An arginine on a loop of the target meets both helices of the starting binder, offering charge, a long side chain to pack against and a backbone open to hydrogen bonding. The target is the autoproteolytic subunit of translesion error-prone DNA polymerase V from Chitinophaga, and the binder is a 64-residue minibinder. All structures and outcomes here are computed predictions about the interface, not measurements.

Target: MRIVARQDGLQFYAIEETENLPLPYISTPVKAGFPSPAQDFMEEDIDLVAFLGMNKPSVYVVRVDGNSMQDEHVPDNSYLVVDRSLKPQPHDIVVAVLNGEFTVKTLVKSTAGWMLYPANAMYNPIIIREGDDFQVWGVVAQVIIDRKEMRKRH

Starting binder: SIEEVRERIRQTLREDGRANQRYLDQADAFEAAGDREGLRRAQREQARMYRIYDDELADLFARL

In silico complex, binder last:
């Protein structure tokens, strides 16, 4: 991954190479106290790059900058797999542009149009009004949280 | 200047988003019409445009 932009507390990473990352995966449930002979026959690889969708040209990784924006819906320093080929649906987490500024919010449909919801129920939703410059830039397909980075914050 | 490059990056990200929305809308129209060849053509153009914007962004960011 290579950083290609820093905008409005977000870091945009382009994926330069789409190499497979096969990892061993045990597809058979393991009962407590018993090794499963099926593990020898059922061991599979999972391609983590393909599973996360990171081998698609439509995908960016977007990180929330820990120094600027607190989006209560998405933890600080999360890595967001943002897929621009996905059509936005109600209840998607999206990277959006509202009046020239990038933000990460939950998309909600109302009778009045689109609304952007923060995760904290104590805050009011942002209603998208006629005349607003509003664009869904991409849909968040995966949220990746680095638990070690979160511990450094505490 | 560094500020000119940063503004160009912002504009390129927004242009990418607008172009992408147009391709999604176009793909929806082909899908609704059952035009599978049109859909495939739109998806190929979308993938090509992603590469163009990614390359431009990477070049601009390297100049910071």
């Amino acid at each position: 991954m290579r950083i290609v932009a820093r905008q409005d507390g977000l870091q945009f990473y382009a994926i330069e190479e789409t190499e497979n990352l096969p990892l061993p995966y045990i597809s058979t449930p393991v009962k407590a106290g018993f090794p499963s002979p099926a593990q020898d026959f059922m061991e599979e690889d999972i391609d983590l790059v393909a599973f996360l969708g990171m081998n698609k040209p439509s995908v960016y990784v977007v990180r929330v900058d820990g120094n600027s924006m607190q989006d209560e819906h998405v933890p600080d320093n999360s890595y967001l797999v943002v897929d621009r080929s996905l059509k936005p649906q109600p209840h998607d987490i999206v990277v959006a542009v509202l009046n020239g500024e990038f933000t990460v919010k939950t998309l909600v449909k109302s009778t009045a149009g689109w609304m952007l919801y923060p995760a904290n129920a104590m805050y009011n939703p942002i209603i998208i009004r006629e005349g607003d410059d509003f664009q869904v830039w991409g849909v968040v397909a995966q949220v990746i949280i680095d638990r070690k980075e979160m511990r450094k914050r505490h | 200047s560094i500020e000119e490059v940063r503004e160009r990056i912002r504009q390129t990200l927004r242009e990418d988003g607008r172009a992408n929305q147009r391709y999604l809308d176009q793909a929806d129209a082909f899908e609704a019409a059952g035009d599978r060849e049109g859909l495939r053509r739109a998806q190929r153009e979308q993938a090509r445009m992603y590469r163009i914007y990614d390359d431009e962004l990477a070049d601009l960011f390297a100049r910071l």

Each candidate makes replacements in the working design, the best binder so far.

## Candidate 1: I9P

Binder I9, in the first helix, rests against target A5. With proline, the model finds binding less likely and gives no reliable pose. Proline lacks a backbone amide hydrogen and probably disturbs the helix.

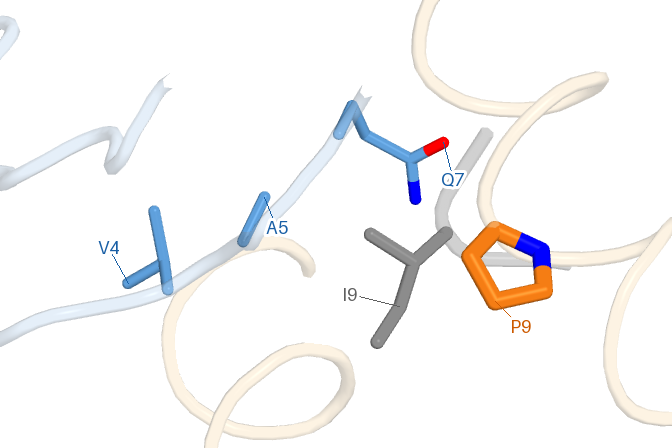
I9P near target V4, A5 and Q7, with the old side chain gray, the new one orange and target residues blue. Here and below, any dashes link polar atoms that lie close in one sampled model; the text follows the consensus of the predictions, so the two can differ.

## Candidate 2: L24F

Farther along that helix, L24 lies against target S85. This candidate is less likely to bind, by the model, and its placement is uncertain. A rigid ring may fit poorly against the target loop.

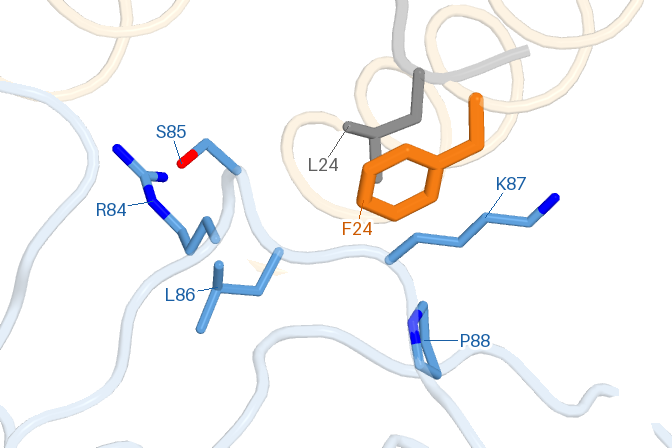
L24F beside the target loop from R84 to P88.

## Candidate 3: G17L+Y50R

Binder G17 makes a backbone hydrogen bond to target Q135, while Y50, in the second helix, contacts target P57, S58 and R84. Predicted binding becomes far less likely, with no settled pose. Crowding at position 17 or repulsion from target R84 could be responsible.

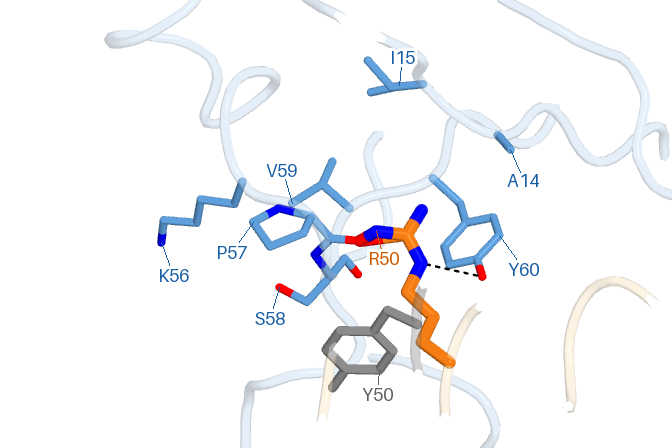
Y50R near target P57, S58 and Y60.

## Candidate 4: L13R

In the first helix, L13 touches target F12, F102 and W137, with a backbone hydrogen bond to the last. Arginine makes binding more likely, by the model, and enters the working design.

R13 lies against target Q7 and F102 and hydrogen bonds to Q7. The binder shifts: its Y23, A47 and D54 gain packing with target S85, P57 and V4, respectively, while its I9, R10 and R14 lose interactions with target A5, Q7 and D133. The benefit may come from this overall reseating.

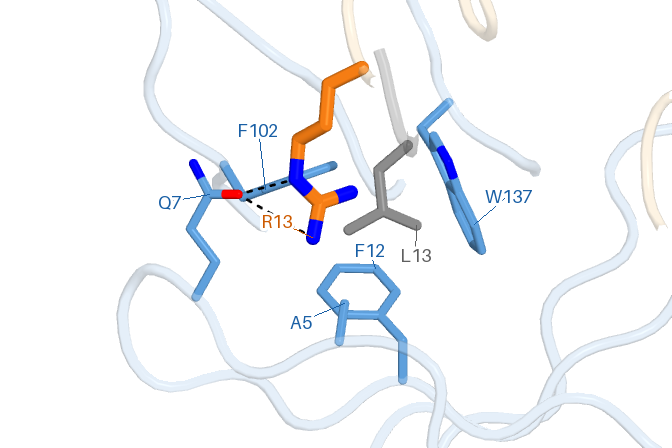
L13R among target Q7, F12, F102 and W137.

## Candidate 5: Y50W

Binder Y50 sits against target P57, S58 and R84. The model rates the tryptophan version far less likely to bind and cannot place it with confidence. The larger ring may be hard to accommodate in this particular binder.

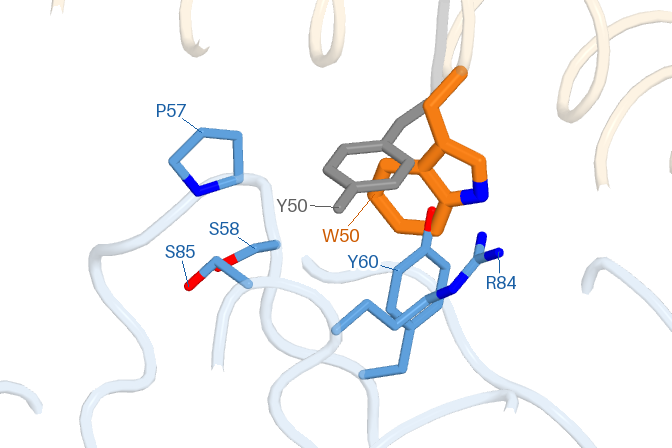
Y50W overlaid near target P57, S58 and R84.

## Candidate 6: F61Y

Near the end of the second helix, F61 contacts target A5 and R6. Binding is predicted to be more likely, so Y61 is carried forward. The ring still meets target A5, and its added hydroxyl probably helps through a new hydrogen bond to target Q7.

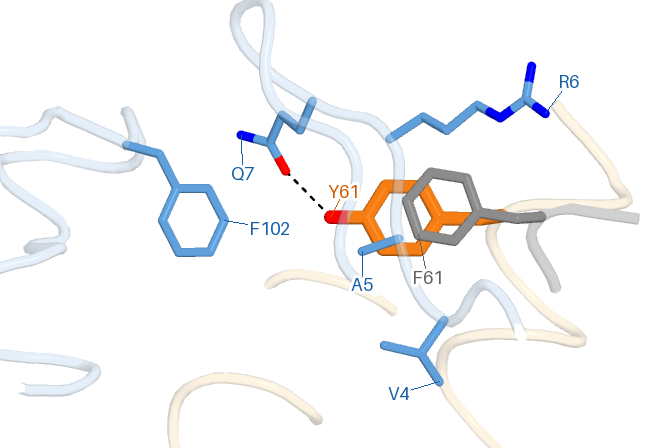
F61Y beside target A5, R6 and Q7.

## Candidate 7: L24M+Y50W

Binder L24 touches target S85, and binder Y50 covers target P57, S58 and R84. Together the replacements leave binding far less likely in the model. No dependable pose emerges. Tryptophan may again be the difficulty, but methionine's share is unknown.

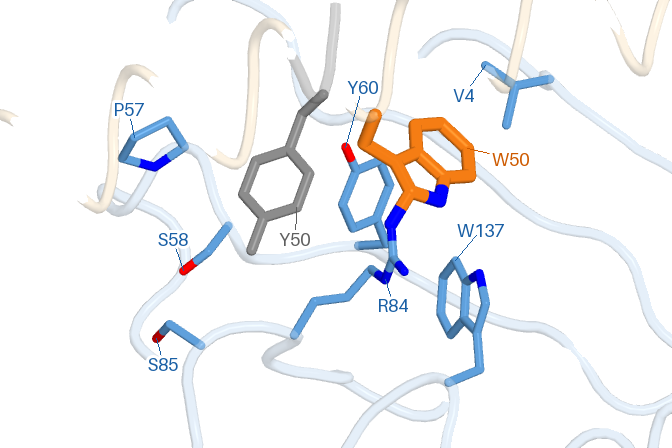
Y50W with target P57, S58, Y60 and R84.

## Candidate 8: R13L

Binder R13 now leans on target F102. Restoring leucine gives a candidate far less likely to bind, by the model.

L13 regains its contacts with target F12 and W137, and the pose shifts, removing the packing that binder Y23, A47 and D54 gained in candidate 4. Those losses may outweigh both the richer local packing and the contacts gained by binder I9 and R10.

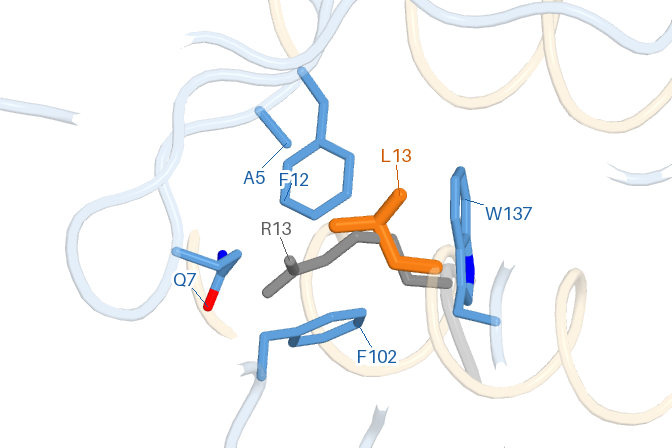
R13L among target A5, Q7, F12, F102 and W137.

## Candidate 9: R13E

This replacement reverses the charge of binder R13, which touches target F102. The computed likelihood of binding falls. E13 keeps that contact, and binder G17 gains a backbone hydrogen bond to target Q135, so the contacts do not explain the decline.

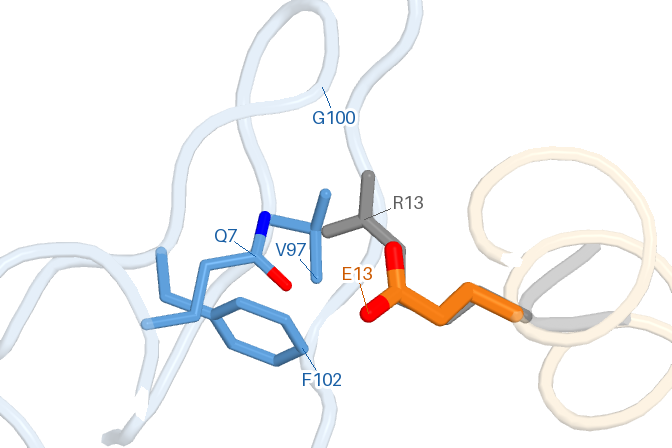
R13E near target V97, G100 and F102.

## Candidate 10: D55N+Y61F

In the second helix, D55 forms a salt bridge with target R2, while Y61 touches target A5 and hydrogen bonds to target Q7. By the model, this candidate is less likely to bind. N55 makes a hydrogen bond in place of the salt bridge, and F61 contacts target V4 and A5 without bonding to Q7. Either polar loss could matter.

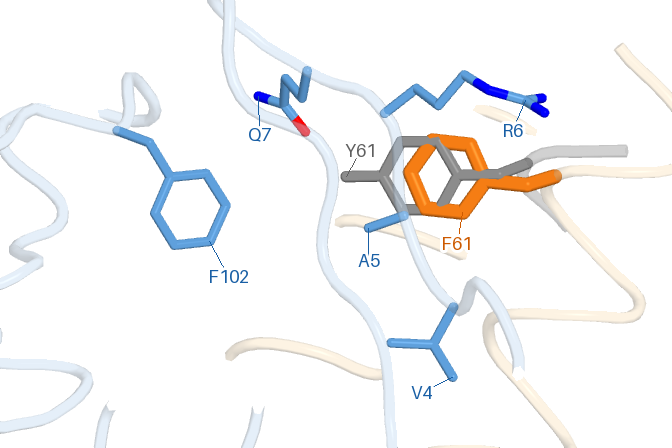
Y61F beside target V4, A5 and Q7.

## Candidate 11: D54A

Binder D54 fits against target V4 and Y60 and hydrogen bonds to that tyrosine. Alanine makes predicted binding far less likely and leaves the pose unresolved. A methyl group cannot form the bond and probably fills the space poorly.

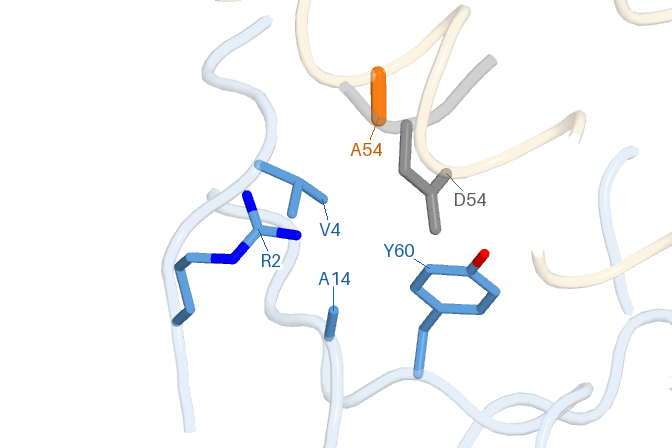
D54A near target V4 and Y60.

## Candidate 12: A58Y

A58, in the second helix, only grazes target R2, I3 and V4. The model judges tyrosine here far less likely to support binding. Y58 does contact target I3, and binder D54 gains a salt bridge with target R2, so the contacts offer no explanation. Perhaps bulk hinders the helix's close approach to the strand.

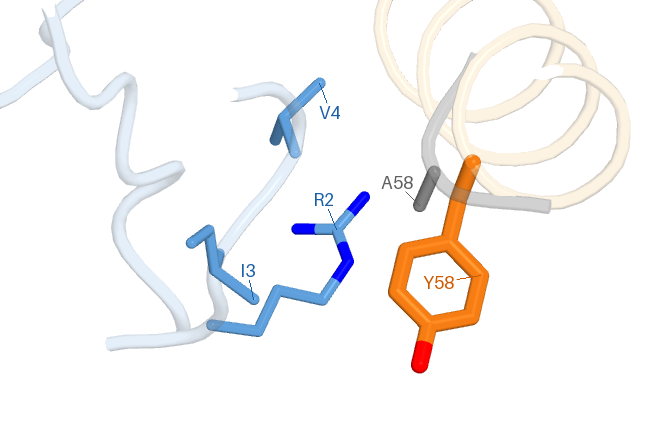
A58Y along target R2, I3 and V4.

## Candidate 13: D16S+L24V

Binder D16 pairs its charge with target R84, and binder L24 meets target S85. Binding is far less likely, according to the model, which finds no convincing arrangement. Serine cannot keep the salt bridge, and valine is shorter and less suited to helices than leucine; either may contribute.

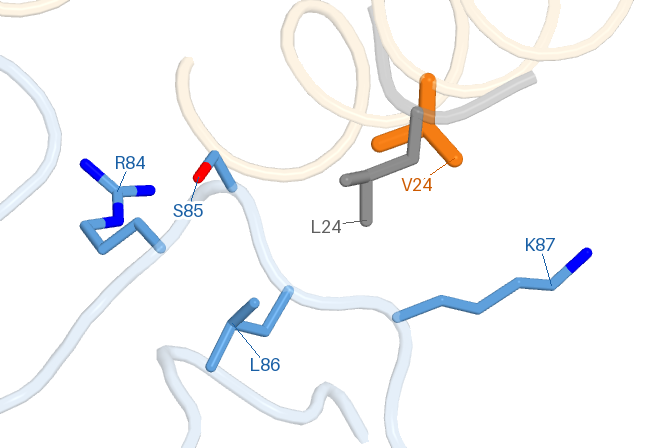
L24V overlaid beside target R84, S85 and K87.

## Candidate 14: N20H

From the first helix, N20 hydrogen bonds to the backbone of target R84. Histidine lowers the modelled chance of binding. It keeps the bond and adds packing with target R84 and W137. Despite other gains, binder L24, Y50 and Y61 lose interactions with target S85, P57 and Q7, respectively, suggesting that the ring fits at their expense.

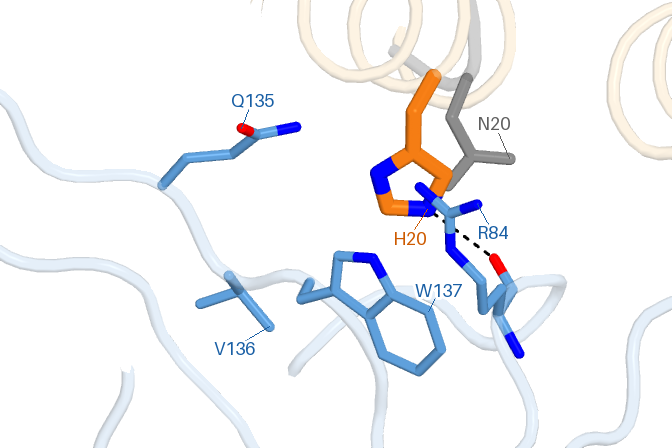
N20H near target R84, Q135 and W137.

## Candidate 15: D54H+Y61D

Binder D54 engages target V4 and Y60, and binder Y61 engages target A5 and Q7. The model considers this candidate far less likely to bind and offers no trustworthy pose. Losing the aspartate could suffice, as D54A suggests, but losing the aromatic ring may also count.

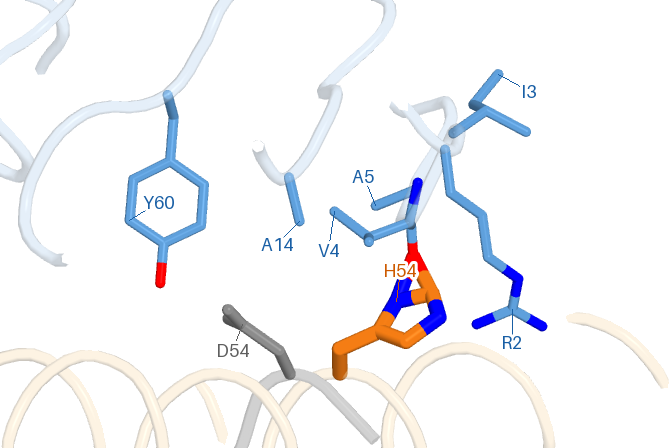
D54H near target R2, V4 and Y60.

## Candidate 16: R13L+Y50W

Binder R13 rests on target F102, and binder Y50 on target P57, S58 and R84. This candidate is more likely to bind, by the model, and becomes the working design.

Both new residues retain those partners, and L13 adds a backbone hydrogen bond to target Q135. Binder R10 reaches target G100 and binder R14 recovers its salt bridge with target D133, although binder Y61 loses its bond to target Q7.

Each replacement fares badly in earlier candidates lacking the other. The two positions therefore appear coupled, perhaps because together they allow a seating that suits both helices.

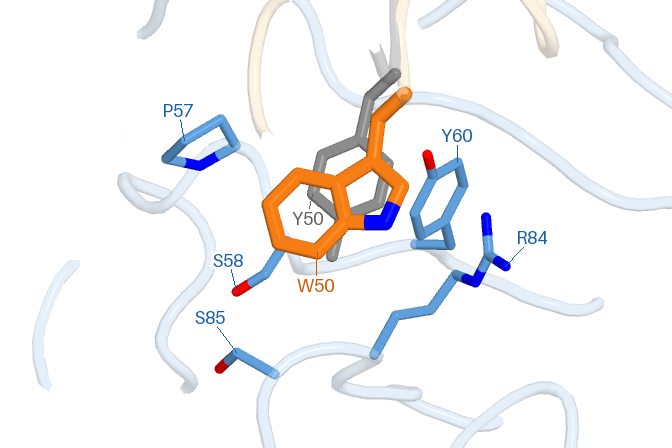
Y50W against target P57, S58 and R84.

## The resulting binder

Candidate 16 is the best overall. It differs from the start only by Y50W+F61Y, yet is far more likely to bind, by the model, and has a confidently predicted interface.

Final binder: SIEEVRERIRQTLREDGRANQRYLDQADAFEAAGDREGLRRAQREQARMWRIYDDELADLYARL

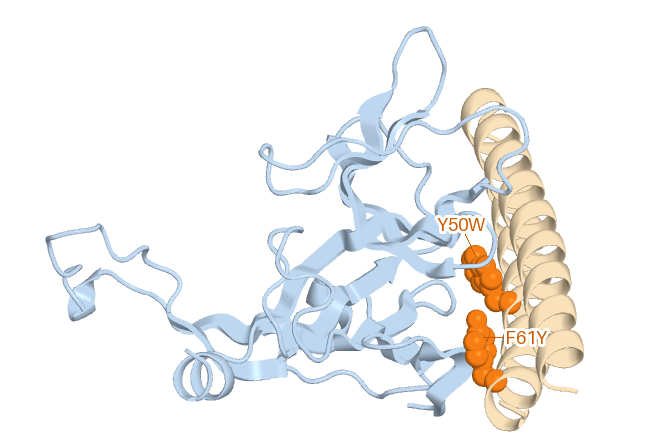
The final complex, with the target pale blue, the binder pale orange and binder W50 and Y61 as orange spheres.

## What the target wants

Around target R84, the predictions favor an acid at binder position 16, a compact hydrogen-bonding amide at 20 and an aromatic ring at 50. Binder Y23 and L24 cover neighboring target S85. Position 13 contacts target F102 and is best chosen together with position 50: arginine with tyrosine or, better, leucine with tryptophan.

Along the target's strands, they favor aspartate at binder position 54 for target V4 and Y60, and tyrosine at 61 for target A5 and R6. Position 58 suits alanine, whose backbone hydrogen bonds to that of target V4. Binder R14, D28 and D55 supply salt bridges to target D133, K87 and R2, though none is tested alone.

The predictions discourage proline at binder position 9, glutamate at 13, histidine at 20, phenylalanine at 24, loss of D54 and bulk at 58, even when a replacement adds contacts.